A binder for this site has to solve a problem of mixed chemistry. The target, a response regulator receiver protein from Rhodobacterales, presents helices and a strand on which alanine, methionine and aromatic side chains lie among glutamates, arginines and lysine. The binder must cover nonpolar surface while leaving the nearby charges with water or a partner. All structures and binding outcomes here are computed predictions, not experimental measurements.

Target sequence: MTKVLIVDDSPEDTEMLRRFCSELPSCVIETAASGSEGVARFEKWHADCVLLDYHLADNNGLSVLADLKARDPFVPVIVLSGRGSEELAAATMKAGATRYLTKRGLSLDMLRTAIEASIRWMQHAALSQRK

The starting minibinder, 94 residues long: MSEKFREAIEKLKERLEKLEGNGEPILMGSIVGVPELEYVLSGVPFKVWGIPKSKEVNLIFPDKQFSFKVDPDDPESVERVLDKVVEEIKKAAA

Predicted complex (target, then binder):
């Protein structure tokens, strides 16, 4: 059972991401329409992976990323933006995001691969840190 | 600029394929035109990511990261950076 939290204030983008996640085997989805709601939901419903929109009305994605990492340094966070830039991708990755994706051109296969790889990456990271 | 970074990352992929590992495939992608590699060698995960505007190659482990300055138009600079990246990966996997 894979628990995915979607933090995105666009109803259309949230629906697209929910539809993609529903195609994943044994996936349970929760959504939040703001950064503050996203962090609050994460505290109560600990997701296995967070899909985080960079451009939120109440906060920016980097601030939410920091809040999530403070709660769980091993939570995989995939940051998404509508149109990407090299600078935005670099900033999010350096801030500790597991992956960066653009919503433009996003496919089910790309999202599935990103979610599975991000969970595997953080599982390796958690095991490595125990030593 | 990003074509030369793509070529450098392809060279790195080839070098890594020659190392002994656990048989896991090397993932190579391109996000916003910036190539990246992700691999697990001997249980140690890492990513390599090129940033053309900063002229950097970044090597990212779960607990540490390295930034190496590179001149992508200078083949010798590229080779030196790739040597350093492979060296750090081998150290982490030892």
């Amino acid at each position: 059972m894979t628990k995915v939290l979607i933090v995105d204030d666009s109803p259309e983008d949230t629906e697209m991401l929910r539809r993609f996640c529903s195609e994943l085997p044994s996936c349970v989805i929760e959504t939040a329409a703001s950064g503050s709601e996203g962090v609050a939901r994460f505290e109560k419903w600990h997701a296995d992976c967070v899909l985080l929109d960079y451009h939120l009305a109440d906060n920016n994605g980097l601030s939410v990323l920091a809040d999530l990492k403070a709660r769980d340094p091993f939570v995989p966070v995939i940051v998404l933006s509508g149109r990407g830039s090299e600078e935005l991708a670099a900033a999010t990755m350096k801030a500790g995001a597991t992956r960066y994706l653009t919503k433009r051109g996003l496919s089910l296969d790309m999202l599935r691969t990103a979610i599975e790889a991000s969970i595997r990456w953080m599982q390796h990271a958690a095991l490595s840190q125990r030593k | 600029m990003s074509e030369k970074f793509r070529e450098a990352i392809e060279k790195l992929k080839e070098r890594l394929e020659k190392l002994e590992g656990n048989g896991e495939p090397i993932l190579m992608g391109s996000i916003v035109g910036v190539p990246e590699l992700e691999y697990v060698l001997s249980g140690v995960p890492f990513k390599v990511w090129g940033i053309p505007k900063s002229k950097e190659v970044n090597l990212i482990f779960p607990d540490k990261q390295f930034s190496f300055k590179v001149d992508p138009d200078d083949p010798e600079s590229v080779e030196r950076v790739l040597d350093k990246v492979v060296e750090e990966i081998k150290k982490a996997a030892a």

The binder meets the target with its strands and their connecting loops. Each candidate is made from, and compared with, the current lead, which at first is the starting design.

## Candidate 1: P45V/W49S

The predicted verdict on P45V/W49S is essentially unchanged binding. Both positions lie in the binder's third strand. Valine takes over proline's contacts with target W121 and H124, while serine gives up tryptophan's contacts with target A89, A90 and M93. Elsewhere, binder E24 gains a salt bridge to target R120, and binder K53 a backbone hydrogen bond to target E86, which may offset the loss. Neither change is kept.

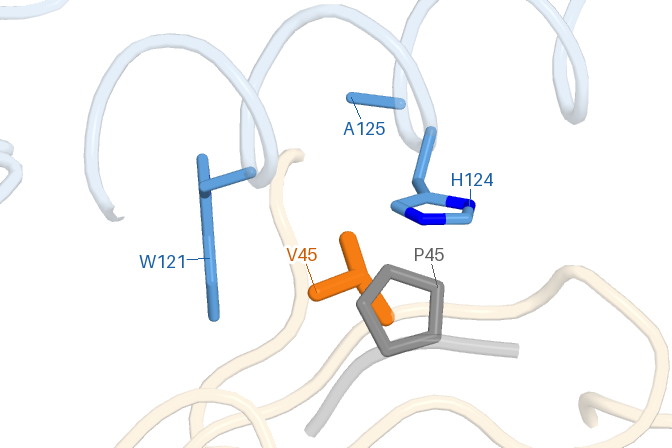
P45V beside target W121, H124 and A125, with the old side chain gray, the new one orange and target residues blue. These views use one predicted model apiece and draw its polar contacts as dashes; a bond that most other predictions lack is treated as absent in the text.

## Candidate 2: I31Y

With I31Y, the binder is predicted to bind the target much as before. In the first strand, isoleucine lies against target Y100 and L101; tyrosine keeps only L101, and binder K53 again gains its backbone bond to target E86. The larger ring appears to offer no net advantage, and the lead stays.

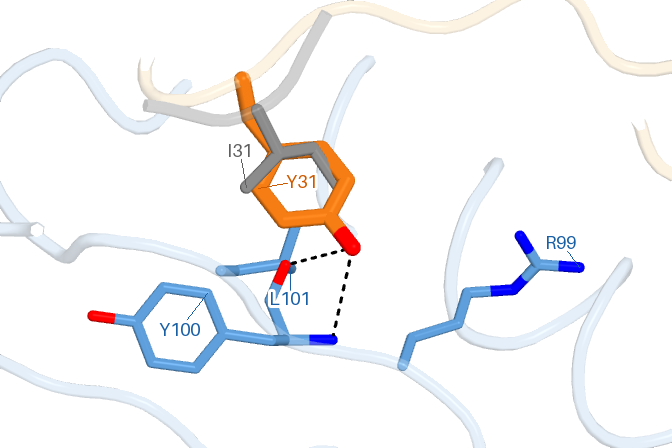
I31Y near target R99, Y100 and L101.

## Candidate 3: I31V/W49K

For the I31V/W49K variant, we'd expect binding to be far weaker than the current lead's. No reliable bound arrangement emerges, so we can reason only from the old contacts. Valine shortens the side chain facing target Y100 and L101, and lysine brings a charge to the nonpolar patch of target A89, A90 and M93. Burying an unpaired charge is costly and is a plausible cause, but the two changes cannot be separated here. Both are dropped.

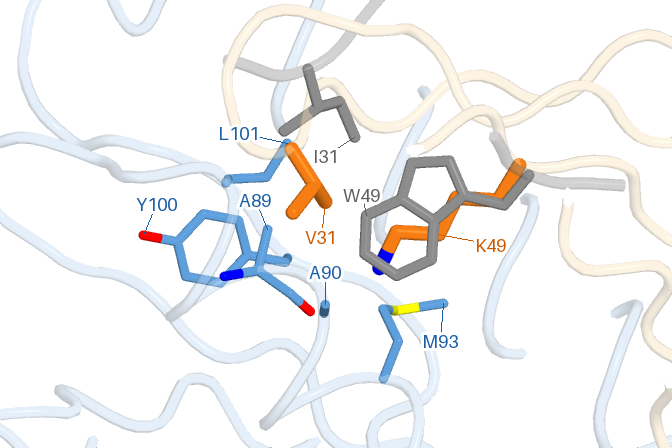
I31V/W49K laid onto the earlier design's pose, with target A89, A90, M93, Y100 and L101.

## Candidate 4: V44I/I51A/K53S

The computed verdict on V44I/I51A/K53S is about the same binding. In the third strand, I44 just reaches target S128, while A51 loses isoleucine's contact with target A90. In the following loop, S53 trades lysine's salt bridge to target E87 for hydrogen bonding to target E86. Gains and losses seem to balance, and the lead is unchanged.

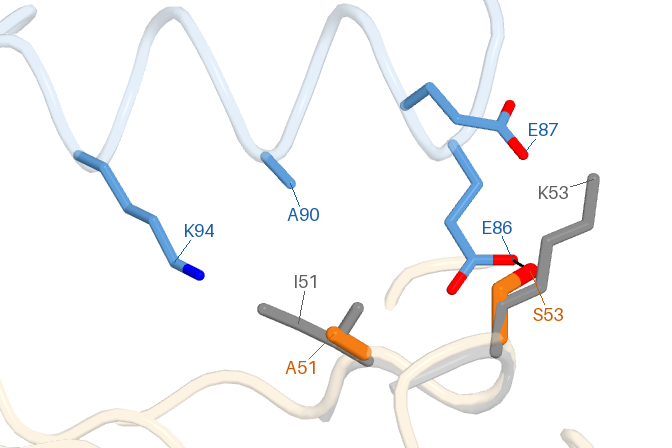
K53S and I51A near target E86, E87, A90 and K94.

## Candidate 5: F46Q/K47W/K53I

With F46Q/K47W/K53I, the binder is expected to bind far less avidly. In the lead, third-strand F46 grazes target W121, and its neighbor K47 lies along target M93 and W121 while hydrogen bonding to the target's T98 backbone. Binder K53 pairs with target E87. Replacing the lysines removes the amino groups behind those polar contacts, and tryptophan may crowd the interface. The variant cannot be placed with confidence, so the cause remains open, and the lead stays.

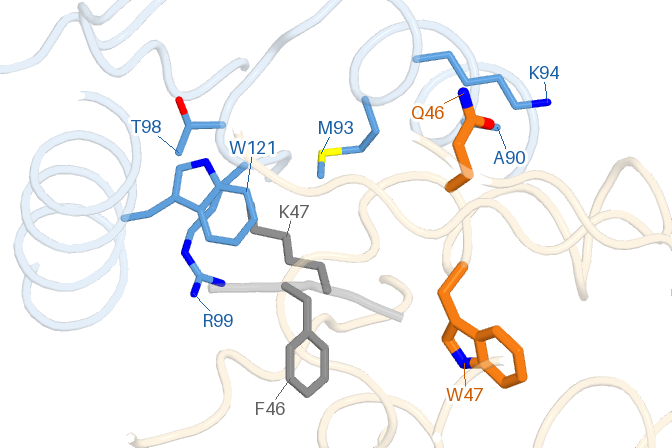
K47W and F46Q laid onto the earlier design's pose, near target M93, T98, R99 and W121.

## Candidate 6: E38N/F61A

For E38N/F61A, we'd expect binding on par with the current lead's. Neutral asparagine in the second strand loses the salt bridge to target R99 and only brushes R99 and W121. Fourth-strand position 61 stays at the fringe of target W121. Other contacts shift, with binder W49 reaching target K94 and binder P62 reaching target Q129. The salt bridge seems dispensable in this setting, but neither change is carried forward.

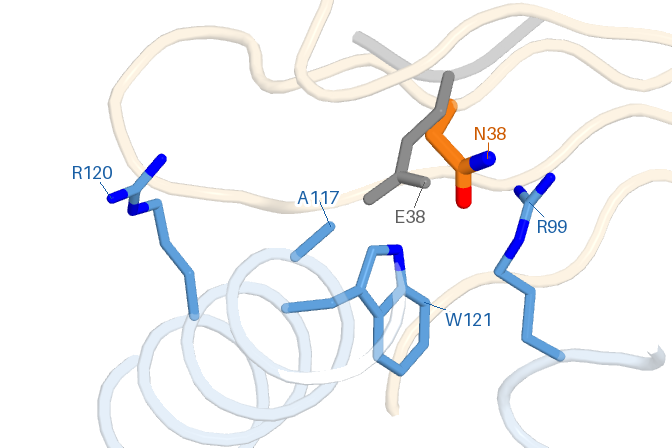
E38N among target R99, A117, R120 and W121.

## Candidate 7: S30E/K47T

The predicted verdict on S30E/K47T is improved binding. First-strand position 30 makes no lasting target contact before or after. T47 only skims target M93, giving up lysine's contacts with target W121 and the T98 backbone, and binder W49 leaves target A89 and A90.

The gains lie elsewhere: binder E24 pairs with target R120, and binder I51 and K53 engage target E86. Threonine is well suited to strands and may let the sheet settle differently, though neither change is tested alone. This candidate becomes the current lead.

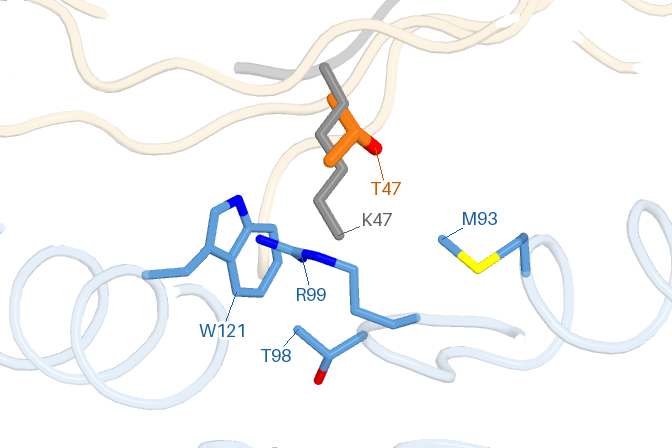
K47T beside target M93, T98, R99 and W121.

## Candidate 8: I31V/S54V/Q65G

With I31V/S54V/Q65G, the binder is predicted to bind far less avidly. In the lead, binder I31 touches target Y100, L101 and T102, loop residue S54 lightly meets target E86, and fifth-strand Q65 hydrogen bonds to the backbone of target K94. Glycine cannot make that side-chain bond and tends to destabilize strands. That is one possible explanation, but there is no trustworthy complex to check it against. The lead stays.

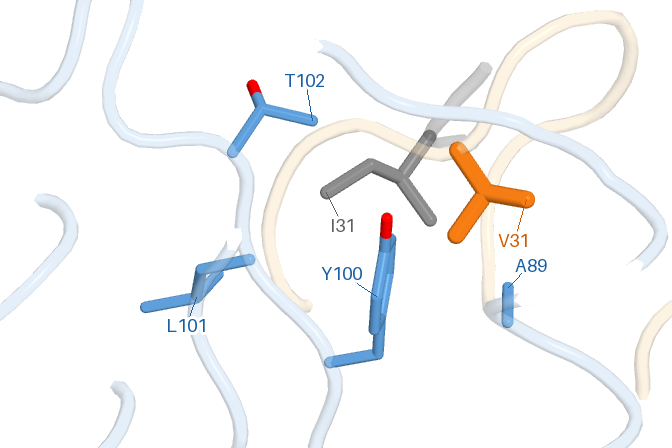
I31V near target A89, Y100, L101 and T102.

## Candidate 9: I51K/Q65E

For I51K/Q65E, we'd expect much weaker binding than the current lead's. Its placement on the target is uncertain. Lysine puts a charge where isoleucine rested against target E86 and A90, and charged glutamate cannot donate a hydrogen bond to the target's K94 backbone as glutamine can. Candidate 8 also replaces Q65, which casts suspicion on that position without isolating it. Neither change is kept.

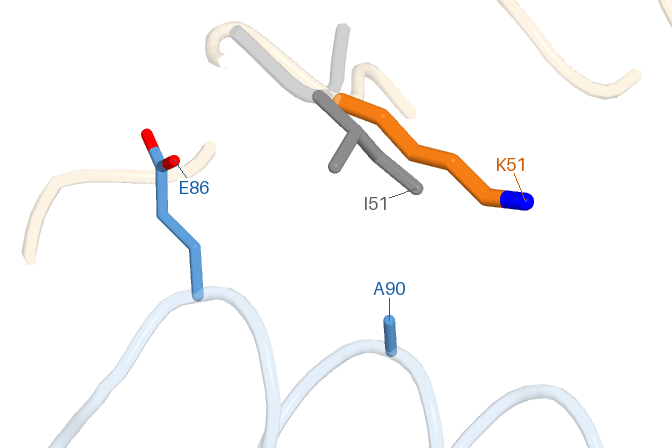
I51K facing target E86 and A90.

## Candidate 10: V34W/F46W

The computed verdict on V34W/F46W is greatly reduced binding. Second-strand V34 sits against target E86 in the lead, while binder F46 hardly reaches target W121. The variant has no dependable docked structure. Added bulk could obstruct the interface or disturb the binder's own fold, and both changes are dropped.

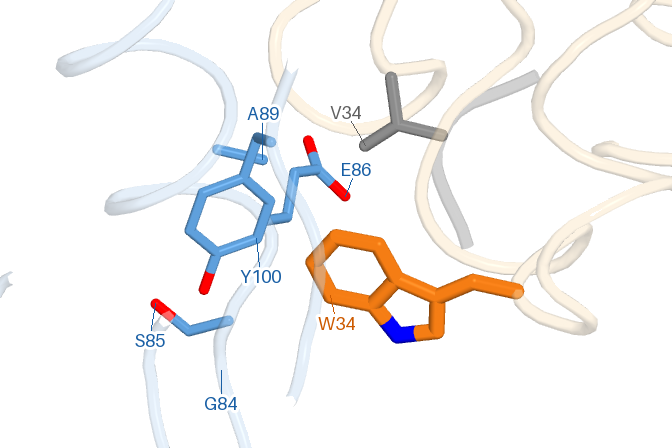
V34W laid onto the earlier design's pose, near target G84, S85, E86, A89 and Y100.

## Candidate 11: P45I/P52Y/P62M

With P45I/P52Y/P62M, the binder is expected to bind much less avidly. In the lead, binder P45 nestles against target W121, H124 and A125. In the binder's loops, P52 meets target E86, and P62 meets target W121 and A125. No convincing complex is found for the variant. Proline restricts the backbone, so these larger, more flexible replacements may spoil the fit. Position 45 accepts valine in candidate 1, which points tentatively toward the loop prolines. The lead stays.

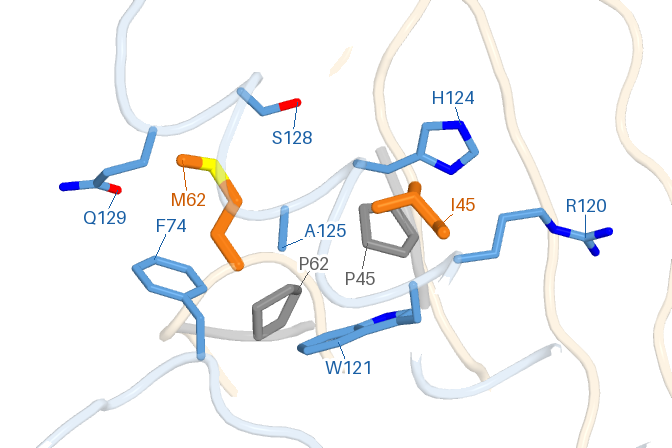
P45I and P62M near target W121, H124, A125, S128 and Q129.

## Candidate 12: W49L

For the W49L variant, we'd expect binding to be far stronger than the current lead's. Leucine touches target M93, just as tryptophan does. The new contacts appear in the first strand, where binder I26 meets target A117 and W121 and binder L27 meets target R99, although binder D63 loses a hydrogen bond to target Q129.

This single change earns the credit. A reasonable inference is that leucine keeps the nonpolar contact, which serine loses in candidate 1, while being compact enough to let the sheet seat more closely. W49L joins the lead.

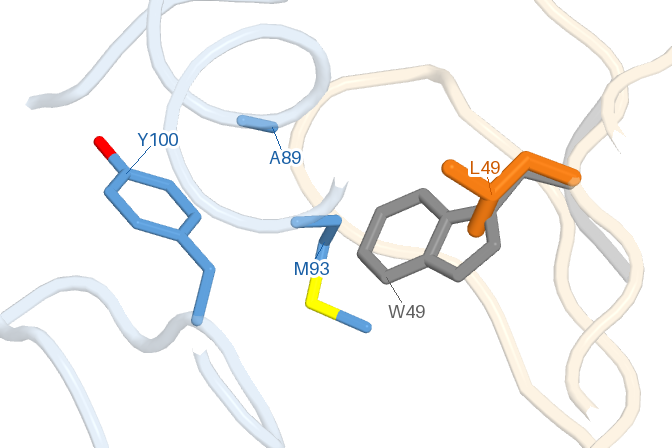
W49L beside target A89, M93 and Y100.

## Candidate 13: V32L/F61S

The predicted verdict on V32L/F61S is sharply reduced binding. Loop residue V32 rests on target G84 and S85, and leucine extends this to target Y100 and T102. S61 loses a marginal contact with target W121. Binder V44 and Q65 gain contacts too, but binder I26 and L27 lose those that came with W49L. Local gains may therefore come at the expense of the first strand's fit. Neither change is kept.

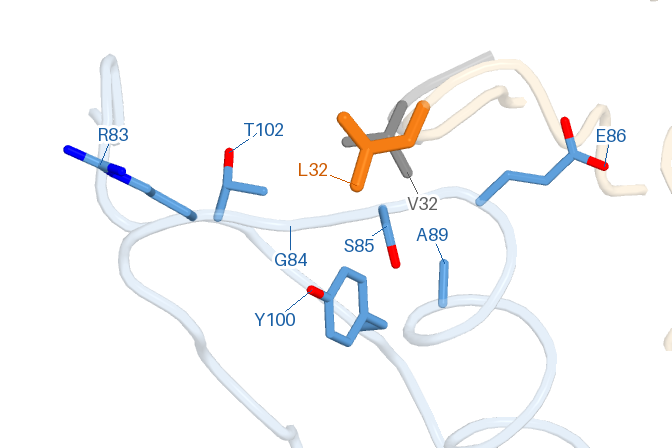
V32L near target G84, S85, Y100 and T102.

## Candidate 14: V32Y

With V32Y, the binder is predicted to bind far less avidly. Like leucine, tyrosine adds target Y100 and T102 to the contacts with G84 and S85. Again, binder I26 leaves target A117 and W121, and binder L27 leaves target R99. Here position 32 alone produces the pattern, suggesting that a larger side chain props the binder away from the target. The lead stays.

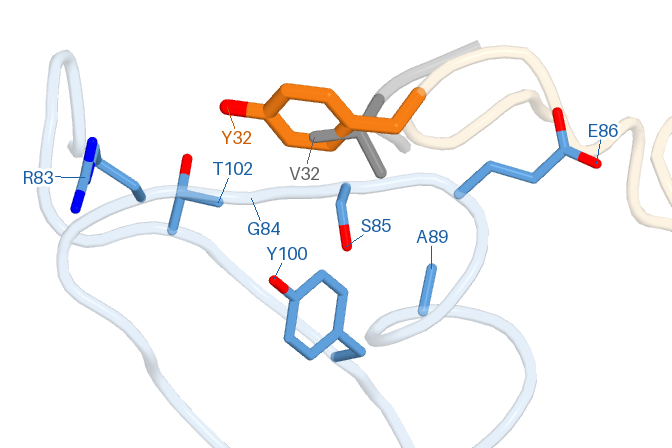
V32Y near target G84, S85, Y100 and T102.

## Candidate 15: I31V/E38D/S42N

For I31V/E38D/S42N, we'd expect stronger binding than the current lead's. Binder V31 still touches target Y100, binder D38 keeps the salt bridge to target R99 and the contact with W121, and loop position 42 still has no steady partner. These contacts do not explain the gain. Notice that I31V also appears in candidates 3 and 8, so a change present in a poor combination need not be harmful in every setting. All three changes enter the lead.

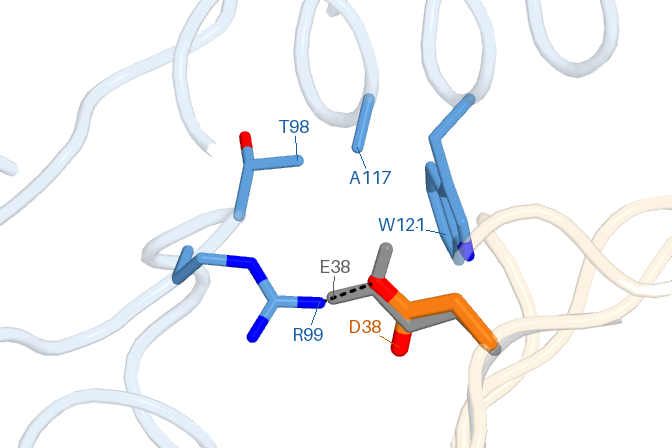
E38D beside target T98, R99, A117 and W121.

## Candidate 16: V34H

The computed verdict on V34H is reduced binding. Histidine still meets target E86, and binder V32 now does too, but binder I51 loses target E86 and A90, and binder P52 loses target E86. The larger, more polar ring seems to displace its neighbors from the target, a reading consistent with candidate 10. The change is dropped.

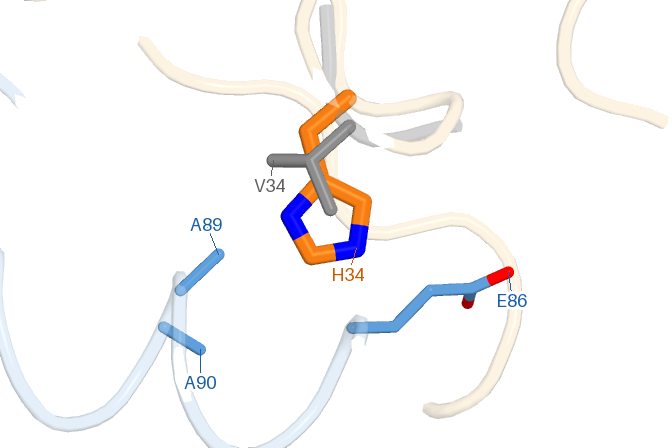
V34H near target E86, A89 and A90.

## The resulting design

The best design overall carries S30E/I31V/E38D/S42N/K47T/W49L. It has a confidently modelled interface and is predicted to bind far better than the start.

Final sequence: MSEKFREAIEKLKERLEKLEGNGEPILMGEVVGVPELDYVLNGVPFTVLGIPKSKEVNLIFPDKQFSFKVDPDDPESVERVLDKVVEEIKKAAA

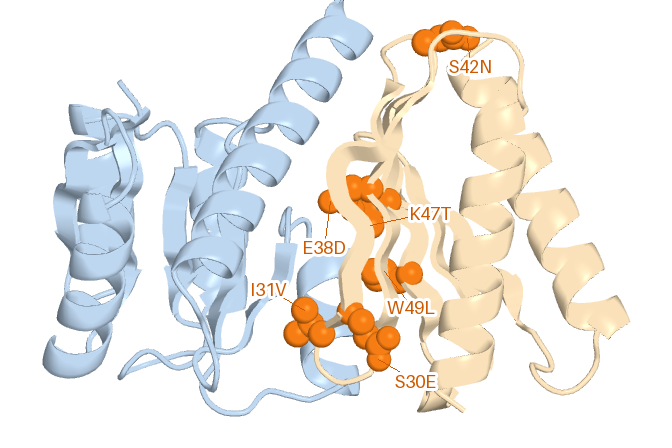
The whole final complex, with the target pale blue, the binder pale orange and side chains that differ from the start as orange spheres.

The predictions favor a sheet of mostly compact side chains against this target. The clearest preference is for a medium-sized aliphatic residue, leucine, at binder position 49, which joins binder I60 against target M93. Nonpolar I26 and L27 in the binder cover the area around target A117, while binder V40, P45 and P62 lie along the target helix bearing W121, H124 and A125. Binder T47 and the F46 backbone hydrogen bond to target W121. Small valines suit binder positions 32 and 34, facing target G84 to E86, with V31, I51 and P52 providing nonpolar contact nearby.

Around these contacts, the favored design matches charges: binder E24 with target R120, binder E36 and D38 with target R99, binder K53 with target E87, and binder E56 with target K94. The pairs at binder positions 38 and 53 appear replaceable, at least in the starting design.

The predictions argue most directly against enlarging binder positions 32 and 34. With less certainty, because the changes come in groups, they also disfavor lysine at 49 or 51, tryptophan at 46 or 47, and loss of the loop prolines or of Q65 and its hydrogen bond to the target backbone.